Mutating an antibody Fv against a HicB-like antitoxin

The target was a HicB-like antitoxin domain-containing protein.

Target sequence: MKNLTFPIAIEPGSADHAFGVIVPDIPGCYAAGDTLEEAYANAKEAIEAHLDVLLDEGLPIPARRTLQEHRRNPDYADFTWGLVATRNIPALKKAVRINISLPEALVQEIDAYAQARGMSRSAFLALAAEHEMAEA

Starting Fv, with each chain numbered sequentially: VH: EVQLVQSGAEVKKPGSSVKVSCKASGGTFSDDIISWVRQAPGQGLEWMGVITIIYGYTDYAQKFQGRVTITADESTSTAYMELSSLRSEDTAVYYCARIYPPSMSGDLDYWGQGTLVTVSS VL: NFMLTQPHSVSESPGKTVTISCTRSSGKIRSSYVQWYQQRPGSAPTTVIYRNKERPSGVPDRFSGSIDSSSNSASLTISGLKTEDEADYYCQSVDDNFRYIVFGGGTKLTVL

Structure prediction before any mutation:
């Protein structure tokens, strides 16, 4: 599965607010940062976290519009645009909820590893399972 | 122009549930992000949760997690908030409100008229 | 999560200026936008300030908003007070993950 790329709308920081990031293709997905680099990193994390929740809930992956389509929206006239590529998201056509039991220490290690790579527990487990099955 | 019209006042007994509706007009409902906010008599505003209509994505305040369910019906342009296991402390006016996206999920720019829910035995 | 703390009440005479504070307990006030709502009895709240300092159409320019990063607070300033400004005022922001809306406790403004 290829990485998904999302346009982001960025408001420059000032004395009274941080850099703000809006992800127009994912309503409700926002990020901020004290620097542009931090805002980009936090936007990637926010996008991946939002996609992970959608996957966990069995909800559809958001469709993406082009930058040109988004630039026509006057609500964002004062914003600068960027692109954020997500990590490799497993191509699950239909997510199902399952209950599993794992050792608590392993779950903590999974969460730490996934967070370092900007992914949810479920996204990590799906990717790890696909990787293991592809290996001999 | 967006308008949000809520269902009428309700009187409920403790332990029951209430489902308040919020019908949107004037705009594209699927683009809306709808929050629910309540206000007990003489008290402040209390956020309950949110739904992103197009994806059905919800978030709930921790206080209401497990008791509140927010849903939407795109065919009728209506959002719903259901609160279960009602207590007298749940007596309040319940509002729906729309979020203005460039304010980064902050600005509730259109509010419904409010629905009084009274919980008494 | 964090709290937004407002004074319970403030009062001032017509024509004067009042400032209502809104202090964030943890995290940075500047990481997200602050809104201010006016609420009269029996009515839904209406926005008087959004995005820290912007006024919706129809809100007089005597309403202004500001941010003070050093005190981790926002302020609503109303100059040229009129008796019609008597209302409850709420600040509002969102958490660092932009998932949860947080309201201040509210401030009752009395115009004497």
């Amino acid at each position: 599965m290829k990485n998904l790329t999302f346009p982001i709308a960025i408001e420059p920081g000032s004395a009274d607010h941080a850099f703000g990031v809006i992800v127009p293709d994912i309503p409700g997905c926002y990020a901020a940062g004290d620097t542009l680099e931090e805002a980009y990193a936090n936007a990637k994390e926010a996008i991946e976290a939002h996609l992970d929740v959608l996957l966990d809930e069995g909800l559809p992956i958001p469709a993406r519009r082009t930058l040109q389509e988004h630039r026509r929206n006057p609500d964002y006239a004062d914003f600068t645009w960027g692109l954020v590529a997500t990590r490799n998201i497993p191509a699950l056509k239909k997510a199902v909820r399952i209950n599993i039991s794992l050792p608590e220490a392993l779950v903590q290690e999974i969460d730490a590893y996934a967070q370092a790579r900007g992914m949810s527990r479920s996204a990590f487990l799906a990717l790890a399972a696909e990787h293991e099955m592809a290996e001999a | 122009e967006v308008q949000l019209v809520q269902s009428g006042a309700e009187v409920k007994k403790p332990g029951s549930s209430v489902k308040v509706s919020c019908k949107a007009s004037g705009g594209t409902f699927s683009d809306d992000i709808i929050s629910w906010v309540r206000q007990a008599p003489g008290q402040g505003l209390e956020w309950m949760g949110v739904i992103t209509i197009i994806y059905g994505y919800t978030d709930y305040a921790q206080k209401f997690q497990g008791r509140v369910t927010i849903t939407a019906d795109e065919s009728t342009s209506t959002a719903y908030m259901e609160l279960s296991s009602l207590r007298s402390e749940d007596t309040a006016v319940y509002y729906c409100a729309r979020i203005y996206p460039p304010s980064m999920s902050g600005d509730l720019d259109y509010w419904g008229q409010g629905t009084l829910v009274t919980v008494s035995s | 999560n964090f709290m937004l703390t407002q004074p319970h009440s403030v009062s001032e005479s017509p024509g004067k200026t009042v400032t209502i504070s809104c202090t964030r307990s943890s995290g940075k006030i500047r990481s997200s936008y602050v809104q201010w709502y006016q609420q009269r009895p029996g009515s839904a709240p209406t926005t008087v300030i959004y995005r820290n300092k912007e006024r919706p159409s129809g809100v007089p320019d005597r309403f202004s908003g500001s941010i003070d990063s050093s005190s981790n607070s926002a302020s609503l300033t109303i100059s040229g007070l009129k008796t019609e400004d008597e209302a409850d005022y709420y600040c509002q922001s969102v958490d660092d993950n932009f998932r949860y809306i947080v309201f201040g406790g509210g401030t009752k403004l009395t115009v004497l």

All structures and binding effects described here were computed and would need experimental confirmation.

The first mutant combined heavy-chain T52Y in CDR-H2 with light-chain N52K in CDR-L2. Thr52 had rested against target Pro27, and Asn52 had hydrogen-bonded to the backbone of target Asp16. The pair was predicted to leave the Fv binding less tightly, so the starting design remained the running best. No reliable model of the complex emerged to show why.

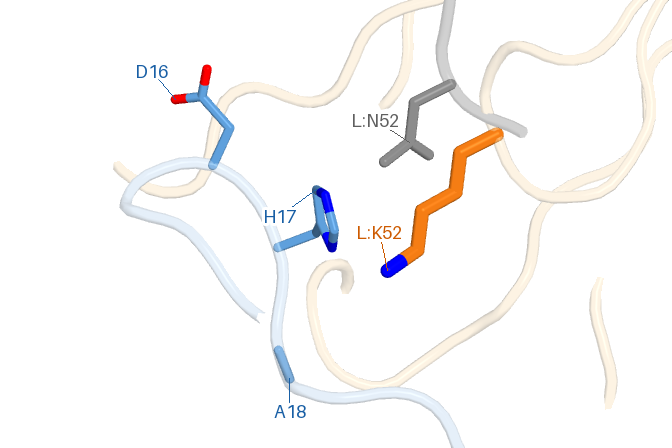
Light-chain N52K near target Asp16 and His17, with the old side chain gray, the new one orange and target residues blue. In every panel, a dashed line is a polar contact in that particular model; the description keeps to bonds found in a majority of the models.

Heavy-chain Y55K in CDR-H2 was paired with light-chain F98K in CDR-L3. Tyr55 had touched target Pro27 and Pro62 and hydrogen-bonded to the Asp25 backbone, while Phe98 had covered target Tyr30, Ala31 and Ala32. The computed verdict for binding was severe impairment. The new contacts could not be placed with confidence, but charged lysines plausibly suited these largely nonpolar patches poorly.

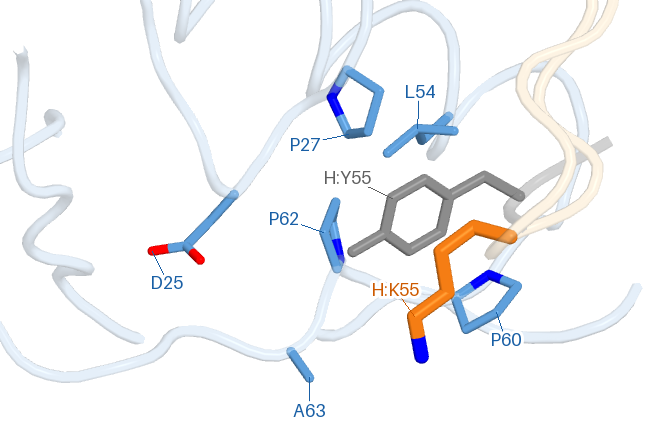
Heavy-chain Y55K near target Asp25, Pro27 and Pro62.

Heavy-chain Y57R and P102K replaced a CDR-H2 tyrosine lying against target helix residues His50, Val53 and Leu54, and a CDR-H3 proline touching target Asp75 and Tyr76. Introducing them increased the predicted affinity, and this mutant became the running best. Arg57 stayed against His50 and Val53 and added a hydrogen bond to His50, whereas Lys102 only grazed target Ile22 and Tyr76. Nearby, heavy-chain Ser103 gained a backbone hydrogen bond to target Tyr30, and heavy-chain Tyr55 lost its bond to target Asp25. The new hydrogen bonds may have helped, but neither mutation could be credited alone.

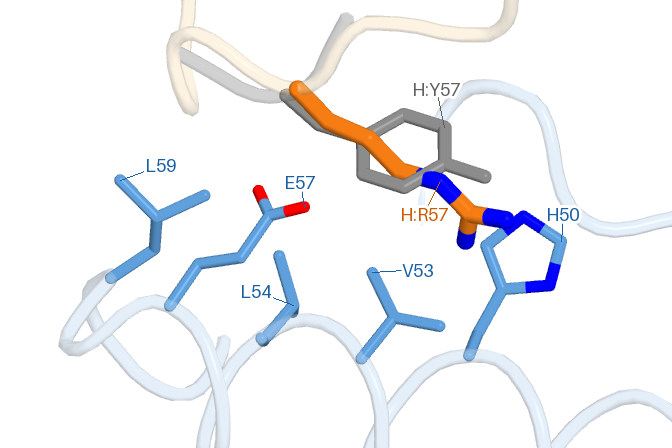
Heavy-chain Y57R near target His50, Val53 and Leu54.

Light-chain K28E and Y33E both lay in CDR-L1. Lys28 had formed a salt bridge with target Asp34, and Tyr33 had hydrogen-bonded to target Glu11 while touching His17. Relative to the running best, the pair seemed in the model to disfavor complex formation. Glu28 now sat near Asp34 and Glu33 near Glu11, suggesting that repulsion between acids had replaced two attractions.

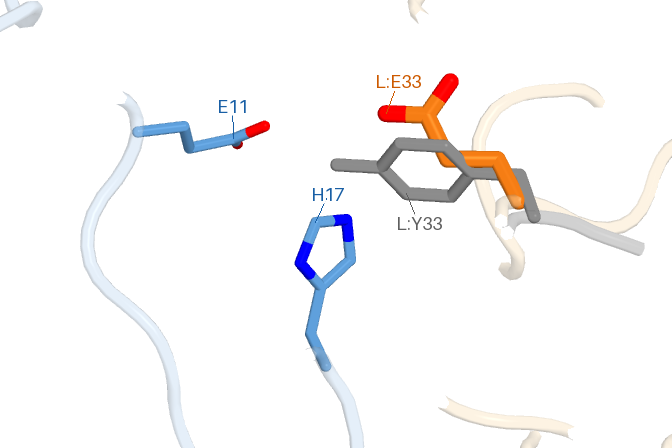
Light-chain Y33E near target Glu11 and His17.

Light-chain R51F removed a CDR-L2 arginine that had formed a salt bridge with target Glu11. With this mutation, the Fv was expected to bind less strongly. Phe51 made no lasting contact, so the likely cause was a charge pair lost with little in return.

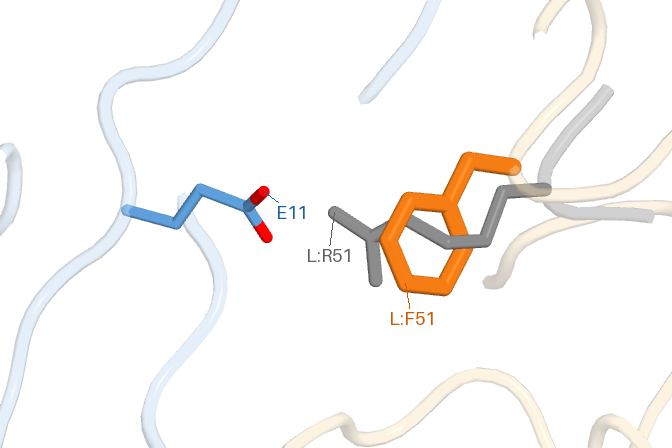
Light-chain R51F near target Glu11.

Light-chain F98N took the aromatic ring away from the target strand spanning Tyr30 to Ala32. Relative to the running best, the computed affinity was lowered. Asn98 still touched Tyr30 and hydrogen-bonded to the backbone of target Gly28, but no longer covered the two alanines. The polar bond apparently could not repay the lost nonpolar packing.

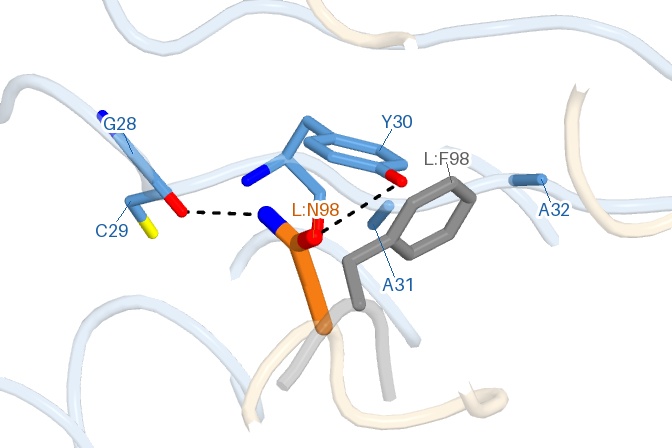
Light-chain F98N near target Gly28, Tyr30, Ala31 and Ala32.

Heavy-chain Y55H came with light-chain R30F in CDR-L1. Tyr55 by then lay against target Leu54, Pro60 and Pro62. Arg30 had hydrogen-bonded to the target backbone at Ser14, His17 and Ala18 and paired with Asp34. The prediction had this mutant binding far less tightly. His55 retained Leu54 and Pro62, but Phe30 kept only packing against His17. Loss of the arginine's polar network was the likelier cause, although the histidine may have contributed.

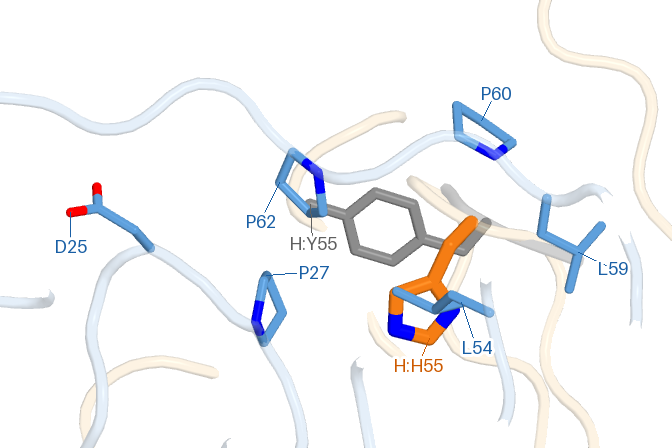
Heavy-chain Y55H near target Leu54, Pro60 and Pro62.

Heavy-chain M104K changed a CDR-H3 methionine nestled against target His17, Gly20 and Tyr30. The modelled verdict was impaired binding. Lys104 reached Gly20 and Tyr30 but not His17, and probably paid for bringing a charge onto this surface without forming a salt bridge.

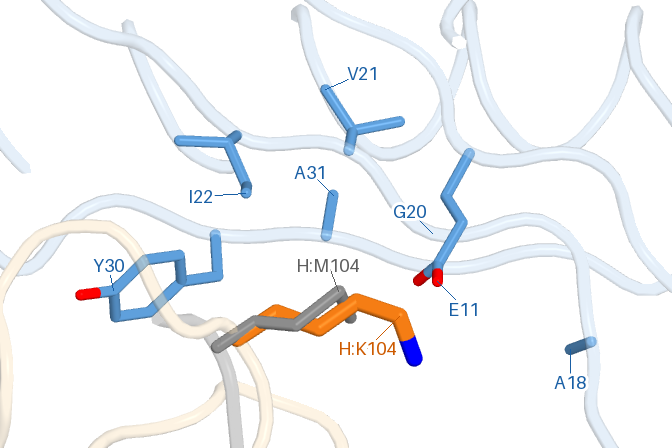
Heavy-chain M104K near target Gly20 and Tyr30.

Heavy-chain M104W replaced the same methionine on the same patch. Introducing it increased the predicted affinity, and it was carried forward. Trp104 spread across target Ala18, Gly20, Ile22, Tyr30 and Ala32 and hydrogen-bonded to Glu11. The indole seemed to suit the site in two ways, offering a broad nonpolar face to the strands and an NH group to the neighboring acid.

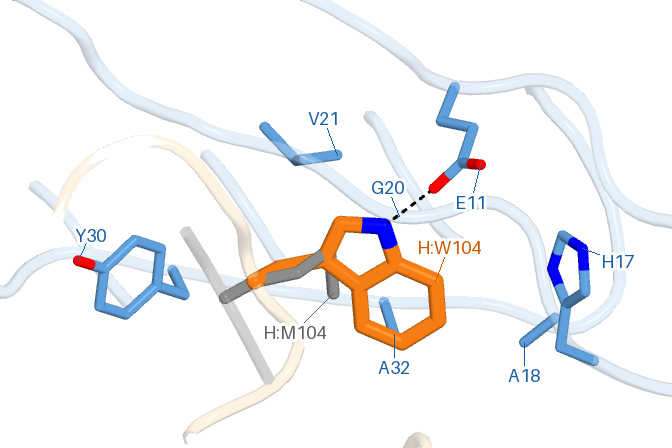
Heavy-chain M104W near target Glu11, Gly20, Tyr30 and Ala32.

Heavy-chain K102M and S103Y altered the adjoining CDR-H3 residues. Lys102 had by then formed a salt bridge with target Asp75, while Ser103 only brushed target Ile22 and Tyr30. Relative to the running best, the pair was predicted to strongly disfavor complex formation. Met102 touched target Asp75 and Tyr76, Tyr103 reached target Phe79, and heavy-chain Trp104 lost contact with target Ala18. Either the missing charge or a loop displaced by the bulky tyrosine could have been responsible.

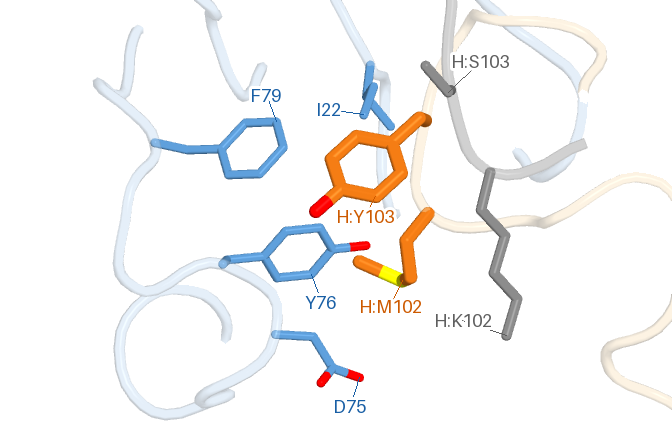
Heavy-chain K102M and S103Y near target Asp75, Tyr76 and Phe79.

Heavy-chain G106L in CDR-H3 was combined with light-chain S31R in CDR-L1. Gly106 had made no persistent contact, and Ser31 had scarcely reached target Ala18 and Ala32. So mutated, the Fv was expected to bind more strongly, and both changes entered the running best. Leu106 leaned on target Tyr30. Arg31 lay against Ala32, hydrogen-bonded to its backbone and formed a salt bridge with target Glu38. Both larger side chains appeared to use vacant surface, though their separate contributions were unknown.

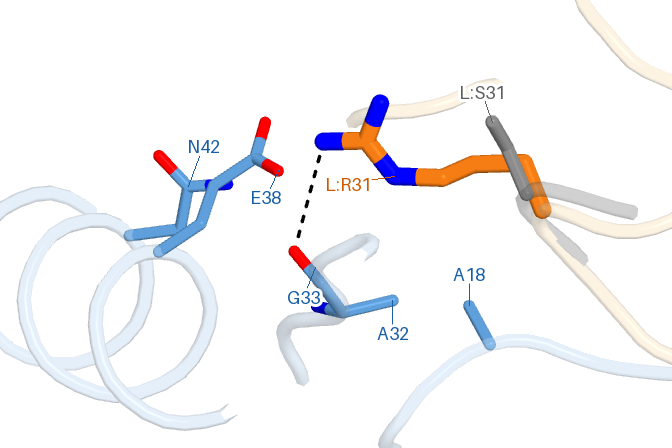
Light-chain S31R near target Ala32 and Glu38.

Heavy-chain K102G and light-chain R30K changed the salt-bridge partners of target Asp75 and Asp34, respectively. The arginine had also held the target loop from Ser14 to Ala18. The computed affinity was neither appreciably raised nor lowered, and the running best stood. Both salt bridges disappeared, but Gly102 made a backbone hydrogen bond to target Tyr76, and Lys30 kept the bonds to Ser14 and Ala18. Together with R30F, this hinted that holding the loop mattered more than pairing with Asp34.

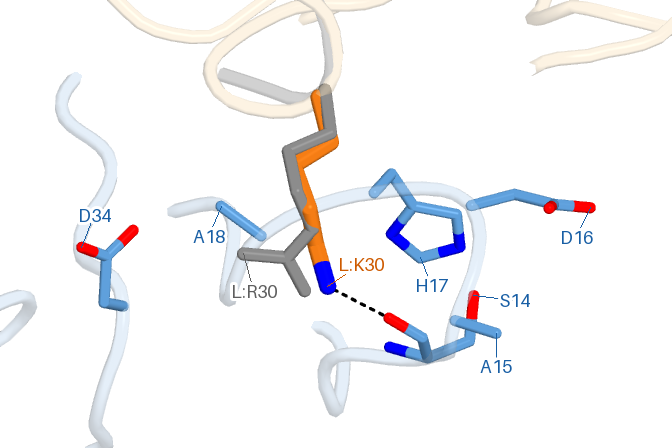
Light-chain R30K near target Ser14, His17, Ala18 and Asp34.

Light-chain R31N and Y33L replaced the arginine engaging target Ala32 and Glu38 and the tyrosine hydrogen-bonded to target Glu11 and His17. They were predicted to leave the Fv binding about as tightly and were not kept. Asn31 hardly met the target, Leu33 retained only packing on His17, and heavy-chain Trp104 lost some of its packing. The contacts did not explain this tolerance.

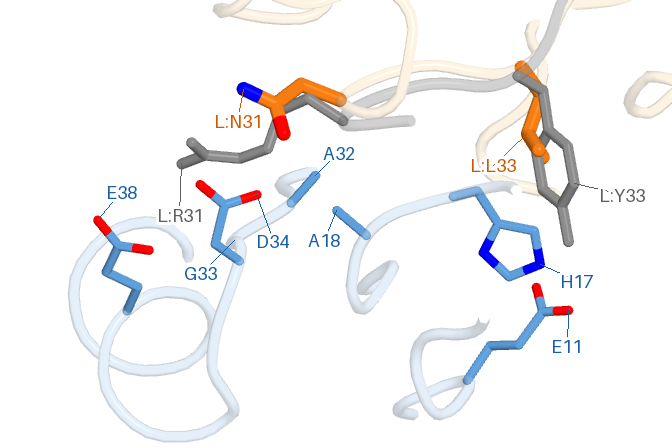
Light-chain R31N and Y33L near target Glu11, His17, Ala32 and Glu38.

Heavy-chain Y55F was paired with light-chain R51Y. Tyr55 had rested on target Leu54 and Pro62, and Arg51 had paired with target Glu11. The computed verdict for binding was essentially no change, and neither mutation was kept. Tyr51 made no stable contact, while Phe55 extended its packing to target Ile26 and Pro27, and light-chain Arg31 gained a salt bridge with target Asp34. Since R51F alone had been unfavorable, these gains may have offset the loss at Glu11.

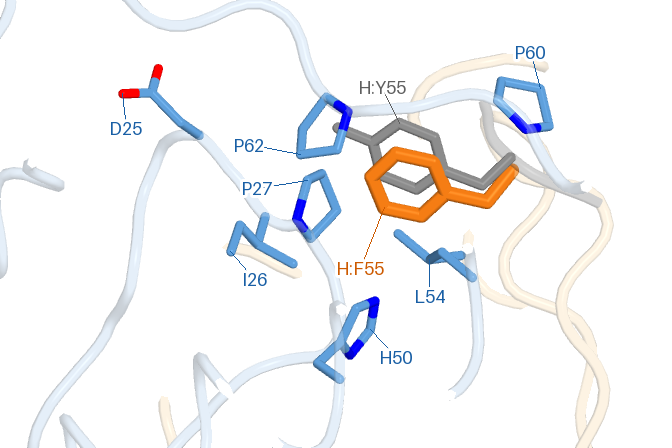
Heavy-chain Y55F near target Ile26, Pro27, Leu54 and Pro62.

The best design overall carried heavy-chain Y57R, P102K, M104W and G106L with light-chain S31R. It was predicted to bind far better than the starting Fv, and its interface was modelled with confidence.

Final sequence: VH: EVQLVQSGAEVKKPGSSVKVSCKASGGTFSDDIISWVRQAPGQGLEWMGVITIIYGRTDYAQKFQGRVTITADESTSTAYMELSSLRSEDTAVYYCARIYPKSWSLDLDYWGQGTLVTVSS VL: NFMLTQPHSVSESPGKTVTISCTRSSGKIRRSYVQWYQQRPGSAPTTVIYRNKERPSGVPDRFSGSIDSSSNSASLTISGLKTEDEADYYCQSVDDNFRYIVFGGGTKLTVL

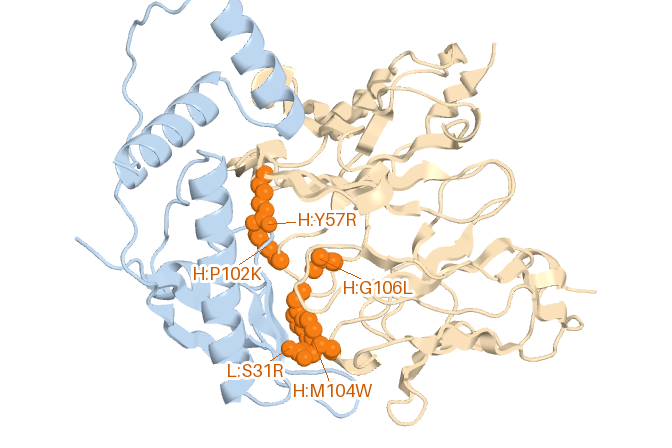
The final complex, with the target pale blue, the Fv pale orange and the mutated side chains as orange spheres.

The predictions favored a nonpolar core over the target strands around Gly20 and Tyr30, built from tryptophan at heavy-chain 104, phenylalanine at light-chain 98 and, less certainly, leucine at heavy-chain 106. Along the target helix bearing His50 and Leu54, they favored tyrosine or phenylalanine at heavy-chain 55 and possibly arginine at heavy-chain 57. Near target Glu11, Asp34 and the Ser14 loop, they favored basic hydrogen-bond donors, especially arginine at light-chain 51 and arginine or lysine at light-chain 30. The salt bridges from heavy-chain 102 and light-chain 31 appeared more dispensable. The predictions argued against acids facing the target's acids, lysine or a small polar residue in the core, and aromatic rings that displaced polar contacts without compensation.